The starting design was an 88-residue minibinder of three helices, modelled against a phage protein from Bacteroidales. The target sequence may represent only one domain of that protein.

Target sequence: MSTIIRKQVNAFNWIEVNDFSKIINRKKYDTATAELLLWEYIDTEKSEIAEWGYHKAVFLFQKKNGEFFSYMVGFDSLHIDNFLLITRHQLTPLSENETKDFVEKYGDGEDYEKIFGEVEE

Starting design: MNLNEKQEKVYEYIKEVFVAISLRDVRPKLPNVDEDAVEEFVEKPAEEMIRVYKELKKKGASKAEIRAAKAKKILEVRADAKKKFLGE

Predicted complex (target, then binder):
């Protein structure tokens, strides 16, 4: 079964992200069976390749066994069939601390407390 | 071809774009296409494109001019990939 993720990255542009899986250290990481917890569009306007139209989005997933992983897609400003062209894929297993860092960077306090529980003021 | 560290990153990105668009056109009709062959195929047009990019940067070209050159090259790469891999 295909689990296609479609996200609007700005007022006029969409990405379509197909299923992606990878085996790392004999463990399977699969965006089709994991729960998407958080995603964010990252504007890369100051990099040399951003001048060429490169942008990225990051996704945080949790496997059914509780383990976390991030999935980054790079995409180009070029449209193909109403979606921007996906050019890069990077899946990275995350420790609990790396996941906390990810959510602090790309999410808000509500996202953090939903995933990890309430924190002191 | 002599590229500095930043130009090497641009060159690698250009190749990634050309591979992505070529596979997007080719793989639906040839699911078992040799991806190493596609990577080899894009090296020449990517070299051509980085040379154009270097000249545009030297002249102070706008982002729009760079994107137009990219779009033109993309059309050529798509046509050439279809010829090479699909016989079209």
């Amino acid at each position: 079964m295909s689990t296609i993720i479609r996200k609007q990255v700005n007022a006029f542009n969409w990405i379509e992200v197909n299923d992606f899986s990878k085996i790392i250290n004999r463990k399977k990481y699969d965006t089709a069976t994991a729960e998407l917890l958080l995603w964010e569009y990252i504007d890369t306007e100051k990099s040399e390749i951003a001048e060429w139209g490169y942008h990225k989005a990051v996704f945080l997933f949790q496997k059914k066994n509780g383990e976390f992983f991030s999935y980054m897609v790079g995409f180009d400003s070029l449209h193909i069939d109403n979606f921007l062209l996906i050019t890069r894929h990077q899946l990275t297993p995350l420790s609990e601390n790396e996941t906390k860092d990810f959510v602090e960077k790309y999410g808000d306090g509500e996202d953090y407390e939903k995933i990890f529980g309430e924190v002191e003021e | 071809m002599n590229l500095n560290e930043k130009q090497e990153k641009v060159y690698e990105y250009i190749k990634e774009v050309f591979v992505a668009i070529s596979l997007r056109d080719v793989r639906p009709k040839l699911p078992n296409v040799d991806e190493d062959a596609v990577e080899e195929f894009v090296e020449k047009p990517a070299e051509e494109m980085i040379r154009v990019y270097k000249e545009l940067k030297k002249k102070g070209a706008s982002k729009a001019e760079i994107r137009a050159a990219k779009a033109k090259k993309i059309l050529e790469v798509r046509a050439d990939a279809k010829k090479k891999f699909l016989g079209e």

All structures and effects described here came from computation and interface scoring, not from experiment. Target residues are always labelled as such, and all others belong to the binder.

The helices met around target W52, surrounding its indole ring with V10, Y13, I14, M49, Y53 and K70. Along helix 1, Y13 also lay against target I49 and Y54 and hydrogen-bonded to target D76, while A20 and I21 covered target I80, L85 and T87. On helix 3, I74 rested on target L78. Salt bridges joined E16 to target R88, R24 to target D81, K57 to target E51 and K70 to target D76. Each variant was made from the best design so far, called the parent sequence.

The variant I14→V + A37→K + A71→D was far superior to the starting design by the score. The smaller valine still touched target W52, and V17 gained a contact with target D76. Positions 37 and 71 had no steady target contact before or after, so the contacts did not readily explain so large a gain. All three substitutions entered the parent sequence.

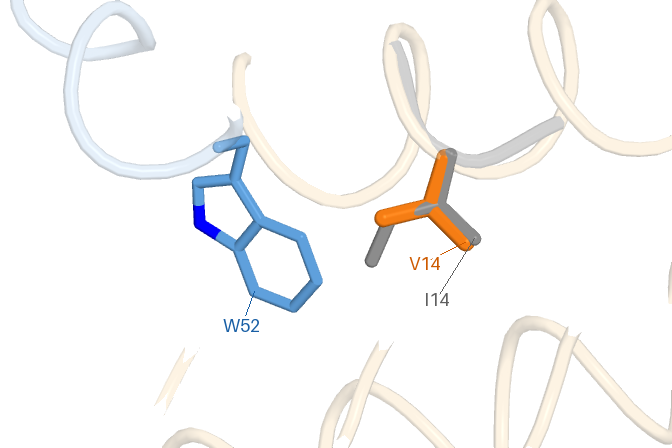
I14→V beside target W52, with the old side chain in gray, the new one in orange and the target in blue. These views use one predicted model apiece and draw its polar contacts as dashes; the discussion ignores those that don't recur across predictions.

R24→Y + M49→Q + K57→V scored far below the parent sequence. R24 had lain against target I80, M49 against target W52, and K57 had paired with target E51. The variant could not be placed reliably, perhaps because it both removed a salt bridge and put a polar amide beside the indole.

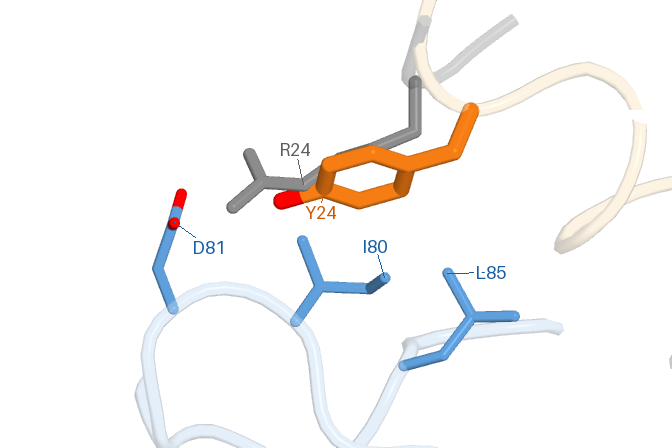
R24→Y overlaid on the parent pose, near target I80, D81 and L85.

Y13→R + P28→A was also far inferior, and its pose was uncertain. P28 had made no steady target contact, whereas Y13 had touched target I49, W52 and Y54 and hydrogen-bonded to target D76. Arginine can pair with aspartate, but it probably could not replace an aromatic ring among those largely nonpolar neighbours.

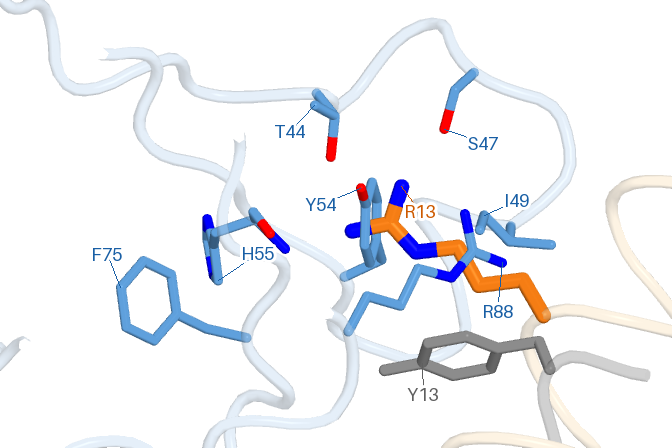
Y13→R on the parent pose, with surrounding target residues including I49, Y54, F75 and R88.

With K9→R + V14→Y + I66→V, the result was far inferior by the score. In the parent sequence, K9 formed a salt bridge with target E48, V14 touched target W52 and I66 grazed target E51. No dependable pose emerged. Crowding by tyrosine, where the smaller valine and isoleucine had both fitted, was one plausible cause.

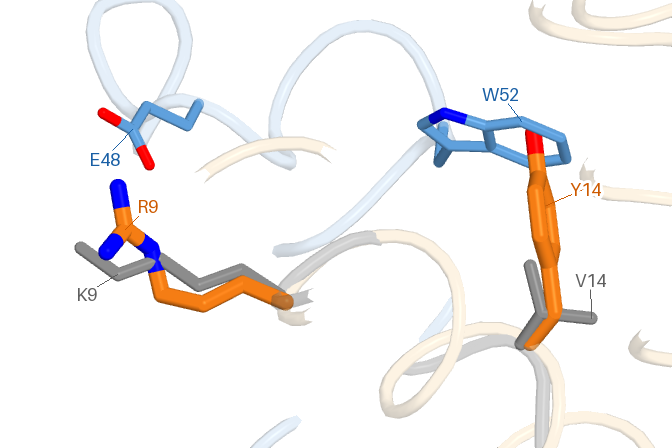
K9→R + V14→Y superimposed on the parent pose, with target E48 and W52.

Y13→R + R67→K proved far inferior and gave no reliable placement. R67 had no steady target contact in this parent sequence, so suspicion again fell on the loss of the tyrosine ring and its hydrogen bond to target D76.

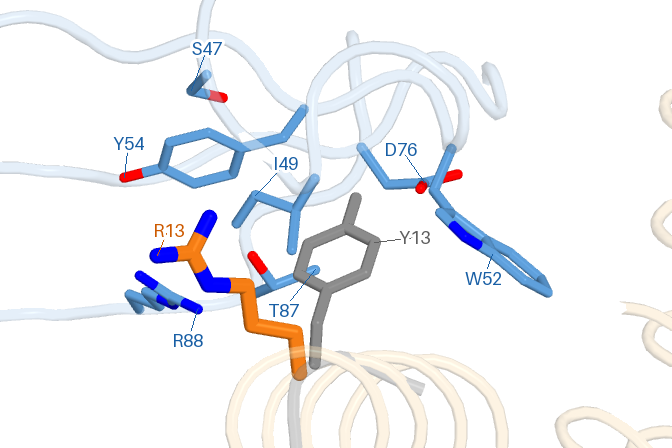
Y13→R laid onto the parent pose, among target I49, W52, Y54 and D76.

K6→D + V14→I + K44→P was superior by the score and became the parent sequence. The restored isoleucine stayed against target W52, and position 44 still had no steady target contact. D6 touched target E48 as lysine had, but now brought like charges together. Elsewhere, V17 gained contact with target T87, and K70 with target D76, which D71 also approached. A20 lost target L85, I21 lost target L78, and K70 lost its hydrogen bond to the backbone of target W52. These mixed changes offered no clear reason for the gain.

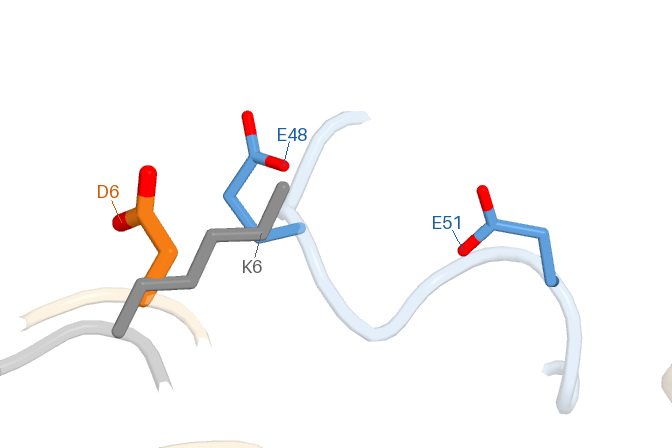
K6→D near target E48 and E51.

Against this new parent sequence, Y13→R + K70→Y was far inferior. K70 had lain along target W52, formed a salt bridge with target D76 and hydrogen-bonded to target S77. The variant thus replaced both the tyrosine and the lysine that engaged the target aspartate, which may explain why its position was unresolved.

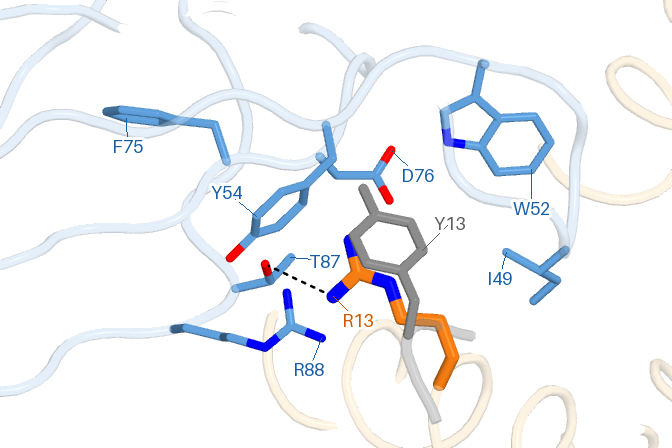
Y13→R among target I49, W52, Y54 and D76.

E8→K + K9→E + R67→K was inferior by the score. Position 8 remained without steady contact, E9 sat more fully against target I49, and K67 lost the arginine's light contacts with target E51, W52 and S77. Other contacts shifted too: Y13 gained a hydrogen bond to the backbone of target F75, while I66 left target W52. Either the loss of arginine or a new negative charge near the acidic target E48 could have contributed.

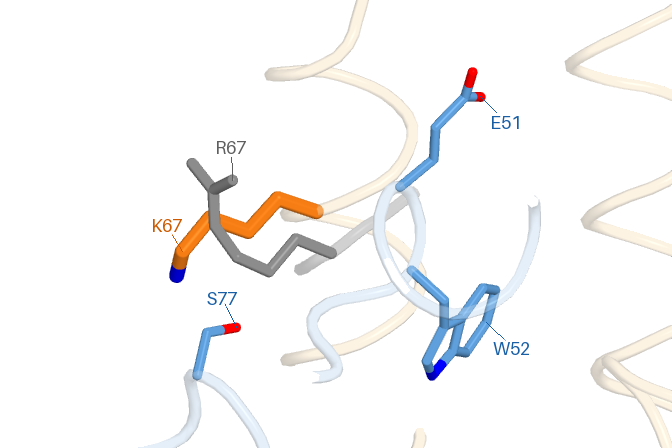
R67→K beside target E51, W52 and S77.

The combination A20→L + I66→M + D71→H was far inferior. A20 had contacted target T87, I66 target W52, and D71 target L78. With no trustworthy model of the new contacts, the cause was unclear, although leucine may have been too large for the alanine site. Removing the like charge near target D76 did not rescue the combination.

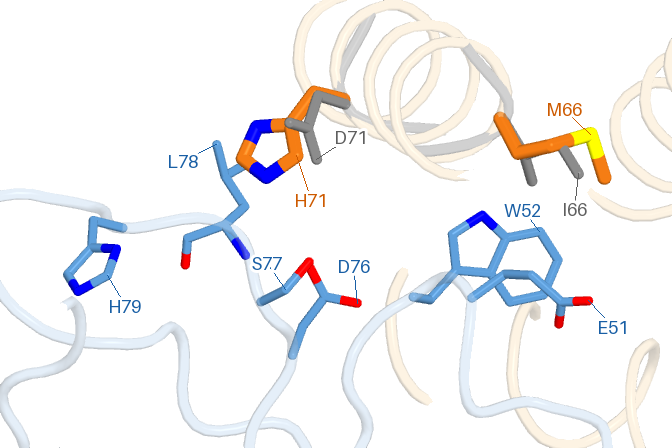
D71→H + I66→M on the parent pose, with target E51, W52, D76 and L78.

I66→L + I74→L scored far below the parent sequence. Residue 66 moved from target W52 to target E51, while L74 kept target L78 and added target L85. V10 gained contact with target E48, but R24 lost its salt bridge to target D81. Leucine and isoleucine differ only in branching, so the result suggested that shape mattered here as well as hydrophobicity.

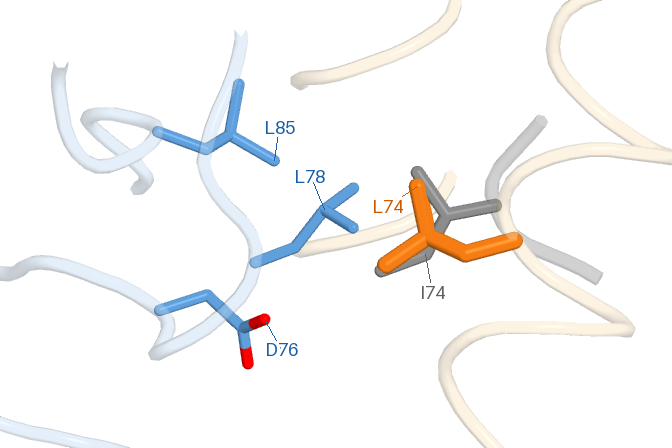
I74→L near target D76, L78 and L85.

Y13→Q + K63→L + R78→K was far inferior by the score and had no well-defined pose. K63 had rested against target E51, and R78 had only brushed target I80. Glutamine can form hydrogen bonds but lacks the broad face that Y13 presented to target I49, W52 and Y54. Losing a positive charge beside target E51 may have added to the cost.

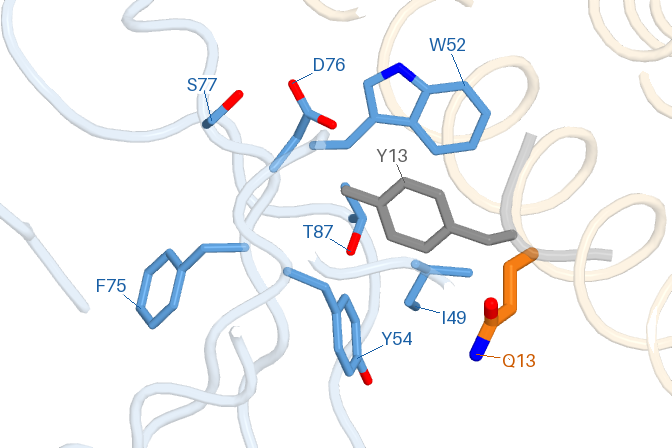
Y13→Q overlaid on the parent pose, with target I49, W52, Y54 and D76.

I21→A + L75→M + R78→K came out about level with the parent sequence and was not carried forward. Alanine gave up contact with target I80 and only grazed target L85, and M75 made lighter contact with target L78 than leucine had. K78, however, settled against target I80. Either the lost contacts mattered little or the lysine compensated for them.

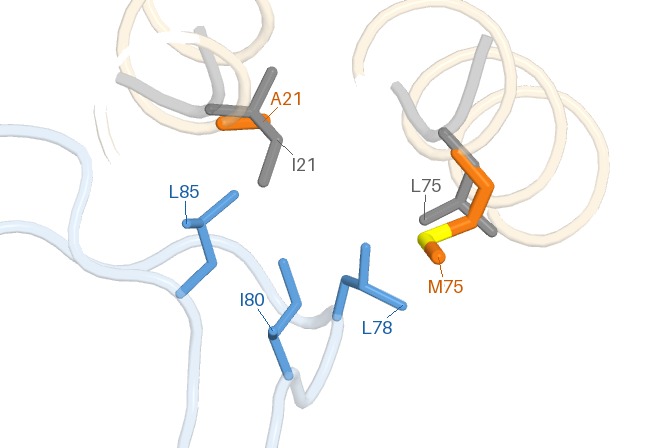
I21→A + L75→M beside target L78, I80 and L85.

V10→F + Y13→R + D71→L was far inferior, and the model could not settle its placement. V10 and Y13 had both bordered target W52, and D71 had touched target L78. Phenylalanine may have crowded the indole, but earlier variants with R13 had fared as poorly without it.

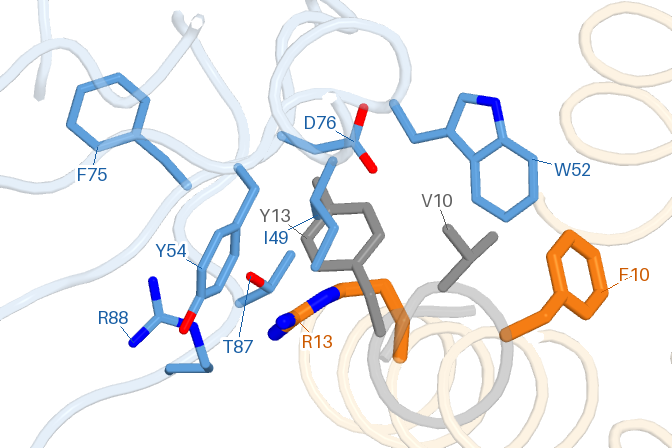
Y13→R + V10→F with target I49, W52, Y54 and D76.

By the score, K9→I + Y13→L + E16→I was far inferior as well. K9 had lightly touched target I49, and E16 had lain against the oppositely charged target R88. The new contacts could not be assigned. Leucine kept position 13 hydrophobic but offered neither a ring nor a hydroxyl for target D76, a likely loss that could not be separated from the two charge removals.

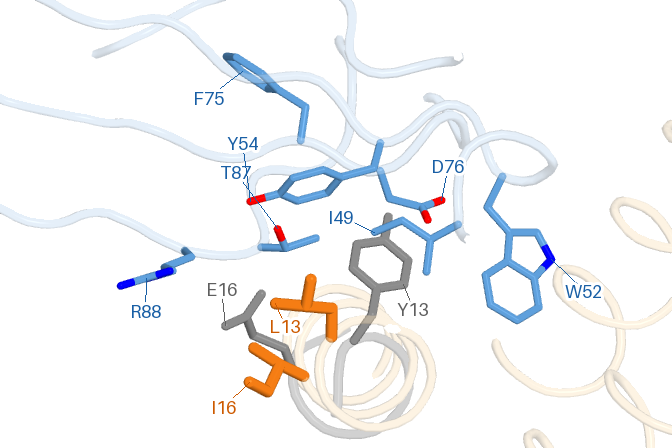
Y13→L + E16→I on the parent pose, near target I49, W52, D76 and R88.

K9→F + I66→M + I74→H gave a far inferior score and an uncertain pose. The isoleucines had covered target W52 and L78, respectively, and K9 had skimmed target I49. The more polar histidine may have suited the target leucine poorly, and M66 had already appeared in another far inferior variant.

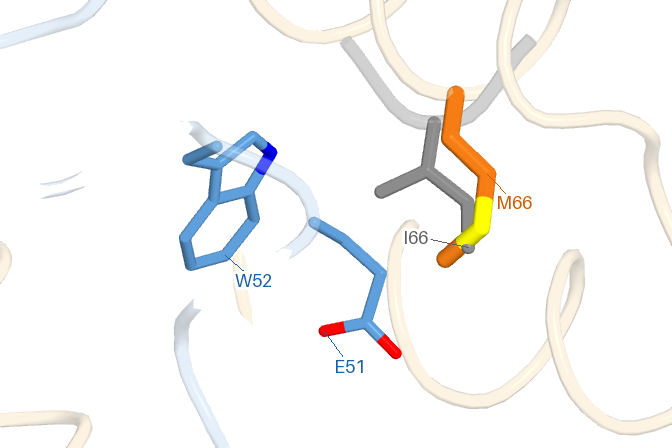
I66→M superimposed on the parent pose, beside target E51 and W52.

The pair V10→N + K57→N was far inferior, with no reliable binding geometry. One asparagine replaced a nonpolar contact on target W52, and the other removed the charge that paired with target E51. This echoed the earlier variant carrying Q49 and V57, which made the same two kinds of change.

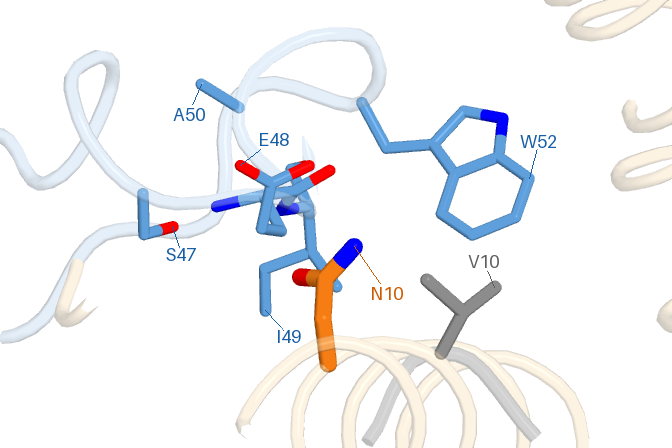
V10→N laid onto the parent pose, near target E48, I49 and W52.

R24→G + L75→F + R78→Q was far inferior by the score. Glycine lost both the contact with target I80 and the salt bridge to target D81, and Q78 no longer reached the target steadily. F75 stayed on target L78, and K70 regained its hydrogen bond to the backbone of target W52. The loss of R24 seemed the likeliest cause, especially as glycine also tends to destabilize helices.

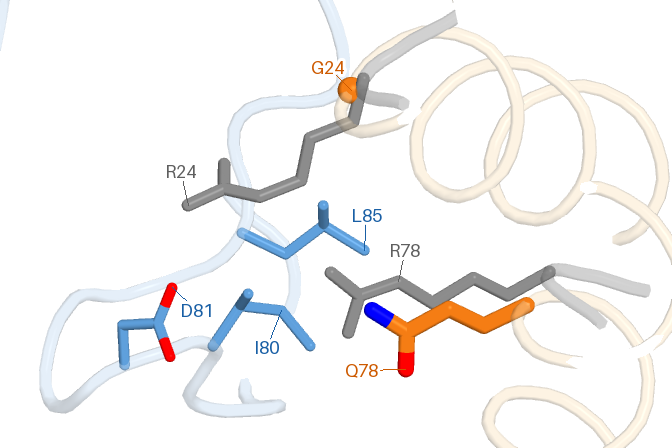
R24→G + R78→Q with target I80, D81 and L85.

K9→S + I14→K + Y53→H fell far below the parent sequence and could not be positioned with confidence. K9 had made only glancing contact with target I49, but I14 and Y53 had both lined the pocket for target W52. A charged lysine and a smaller, polar histidine probably made that pocket less hospitable to the indole.

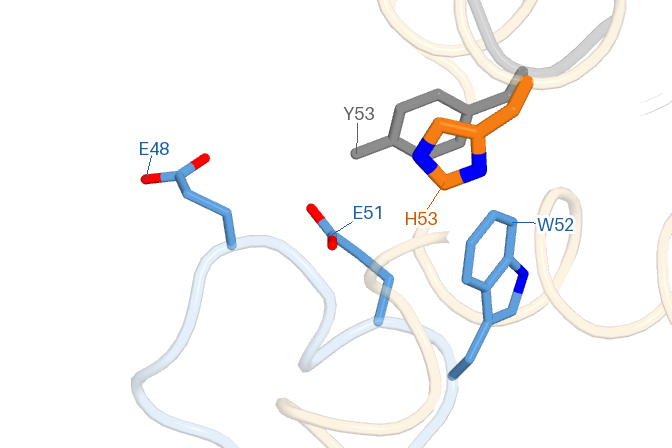
Y53→H on the parent pose, with target E48, E51 and W52.

N4→T + D6→K was superior by the score, and both substitutions were kept. Position 4, in a loop, had no steady target contact with either side chain. The restored K6 still lay against target E48 but removed the like-charge pairing, and K9 gained a salt bridge to the same glutamate. Better charge matching was a reasonable explanation, suggesting that the earlier variant with D6 had improved despite that residue, although T4 was never tested alone.

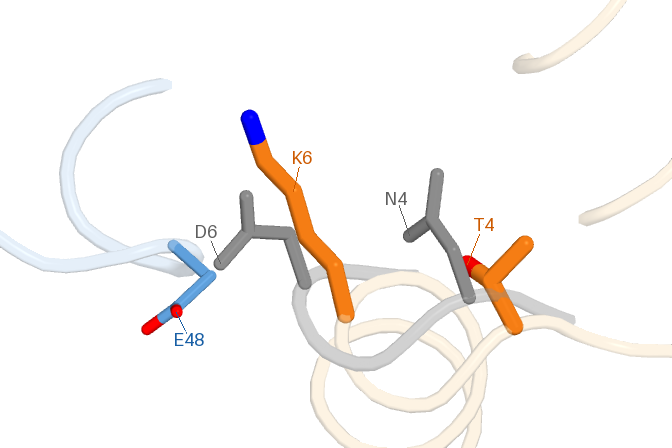
D6→K + N4→T with target E48.

That variant was the best overall, far superior to the starting design by the score, and its interface was predicted with confidence.

Final design: MNLTEKQEKVYEYIKEVFVAISLRDVRPKLPNVDEDKVEEFVEPPAEEMIRVYKELKKKGASKAEIRAAKDKKILEVRADAKKKFLGE

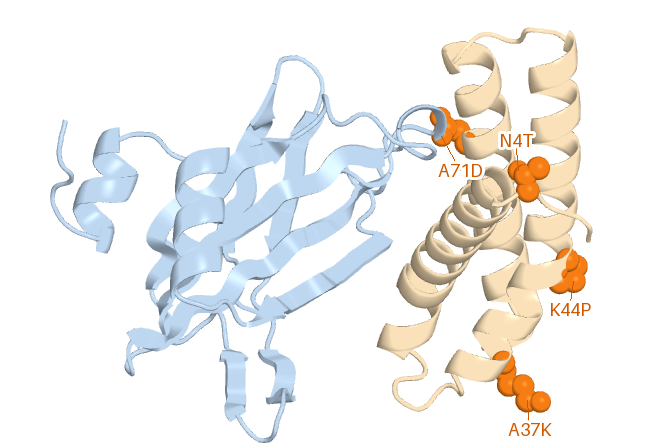
The final complex, with the target in pale blue, the binder in pale orange and side chains that differ from the start as orange spheres.

Because positions 6 and 14 reverted, the net change was N4→T + A37→K + K44→P + A71→D. Of these residues only D71 touched the target, resting on target L78 near the like-charged target D76. The gain in predicted binding may therefore have come indirectly, through how the helices sat. In the final model, for example, the unchanged R67 hydrogen-bonded to the backbone of target A50 and E51.

The predictions favored a binder that enclosed target W52 with aliphatic side chains at 10, 14 and 66, methionine at 49 and tyrosine at 53. They favored tyrosine at 13 and lysine at 70, each touching that indole while making a polar bond to target D76. Around this core, they favored positive charges at 6 and 9 for target E48, at 57 for target E51 and at 24 for target D81, along with glutamate at 16 for target R88. A small residue at 20 and isoleucine at 74 completed the preferred surface, while 21, 75 and 78 appeared more tolerant. Since substitutions always came in groups, these preferences remained inferences. The changes the predictions most consistently disfavored were replacing Y13, putting bulky or polar residues into the pocket for target W52, reshaping I66, and removing the charges at 24 and 57.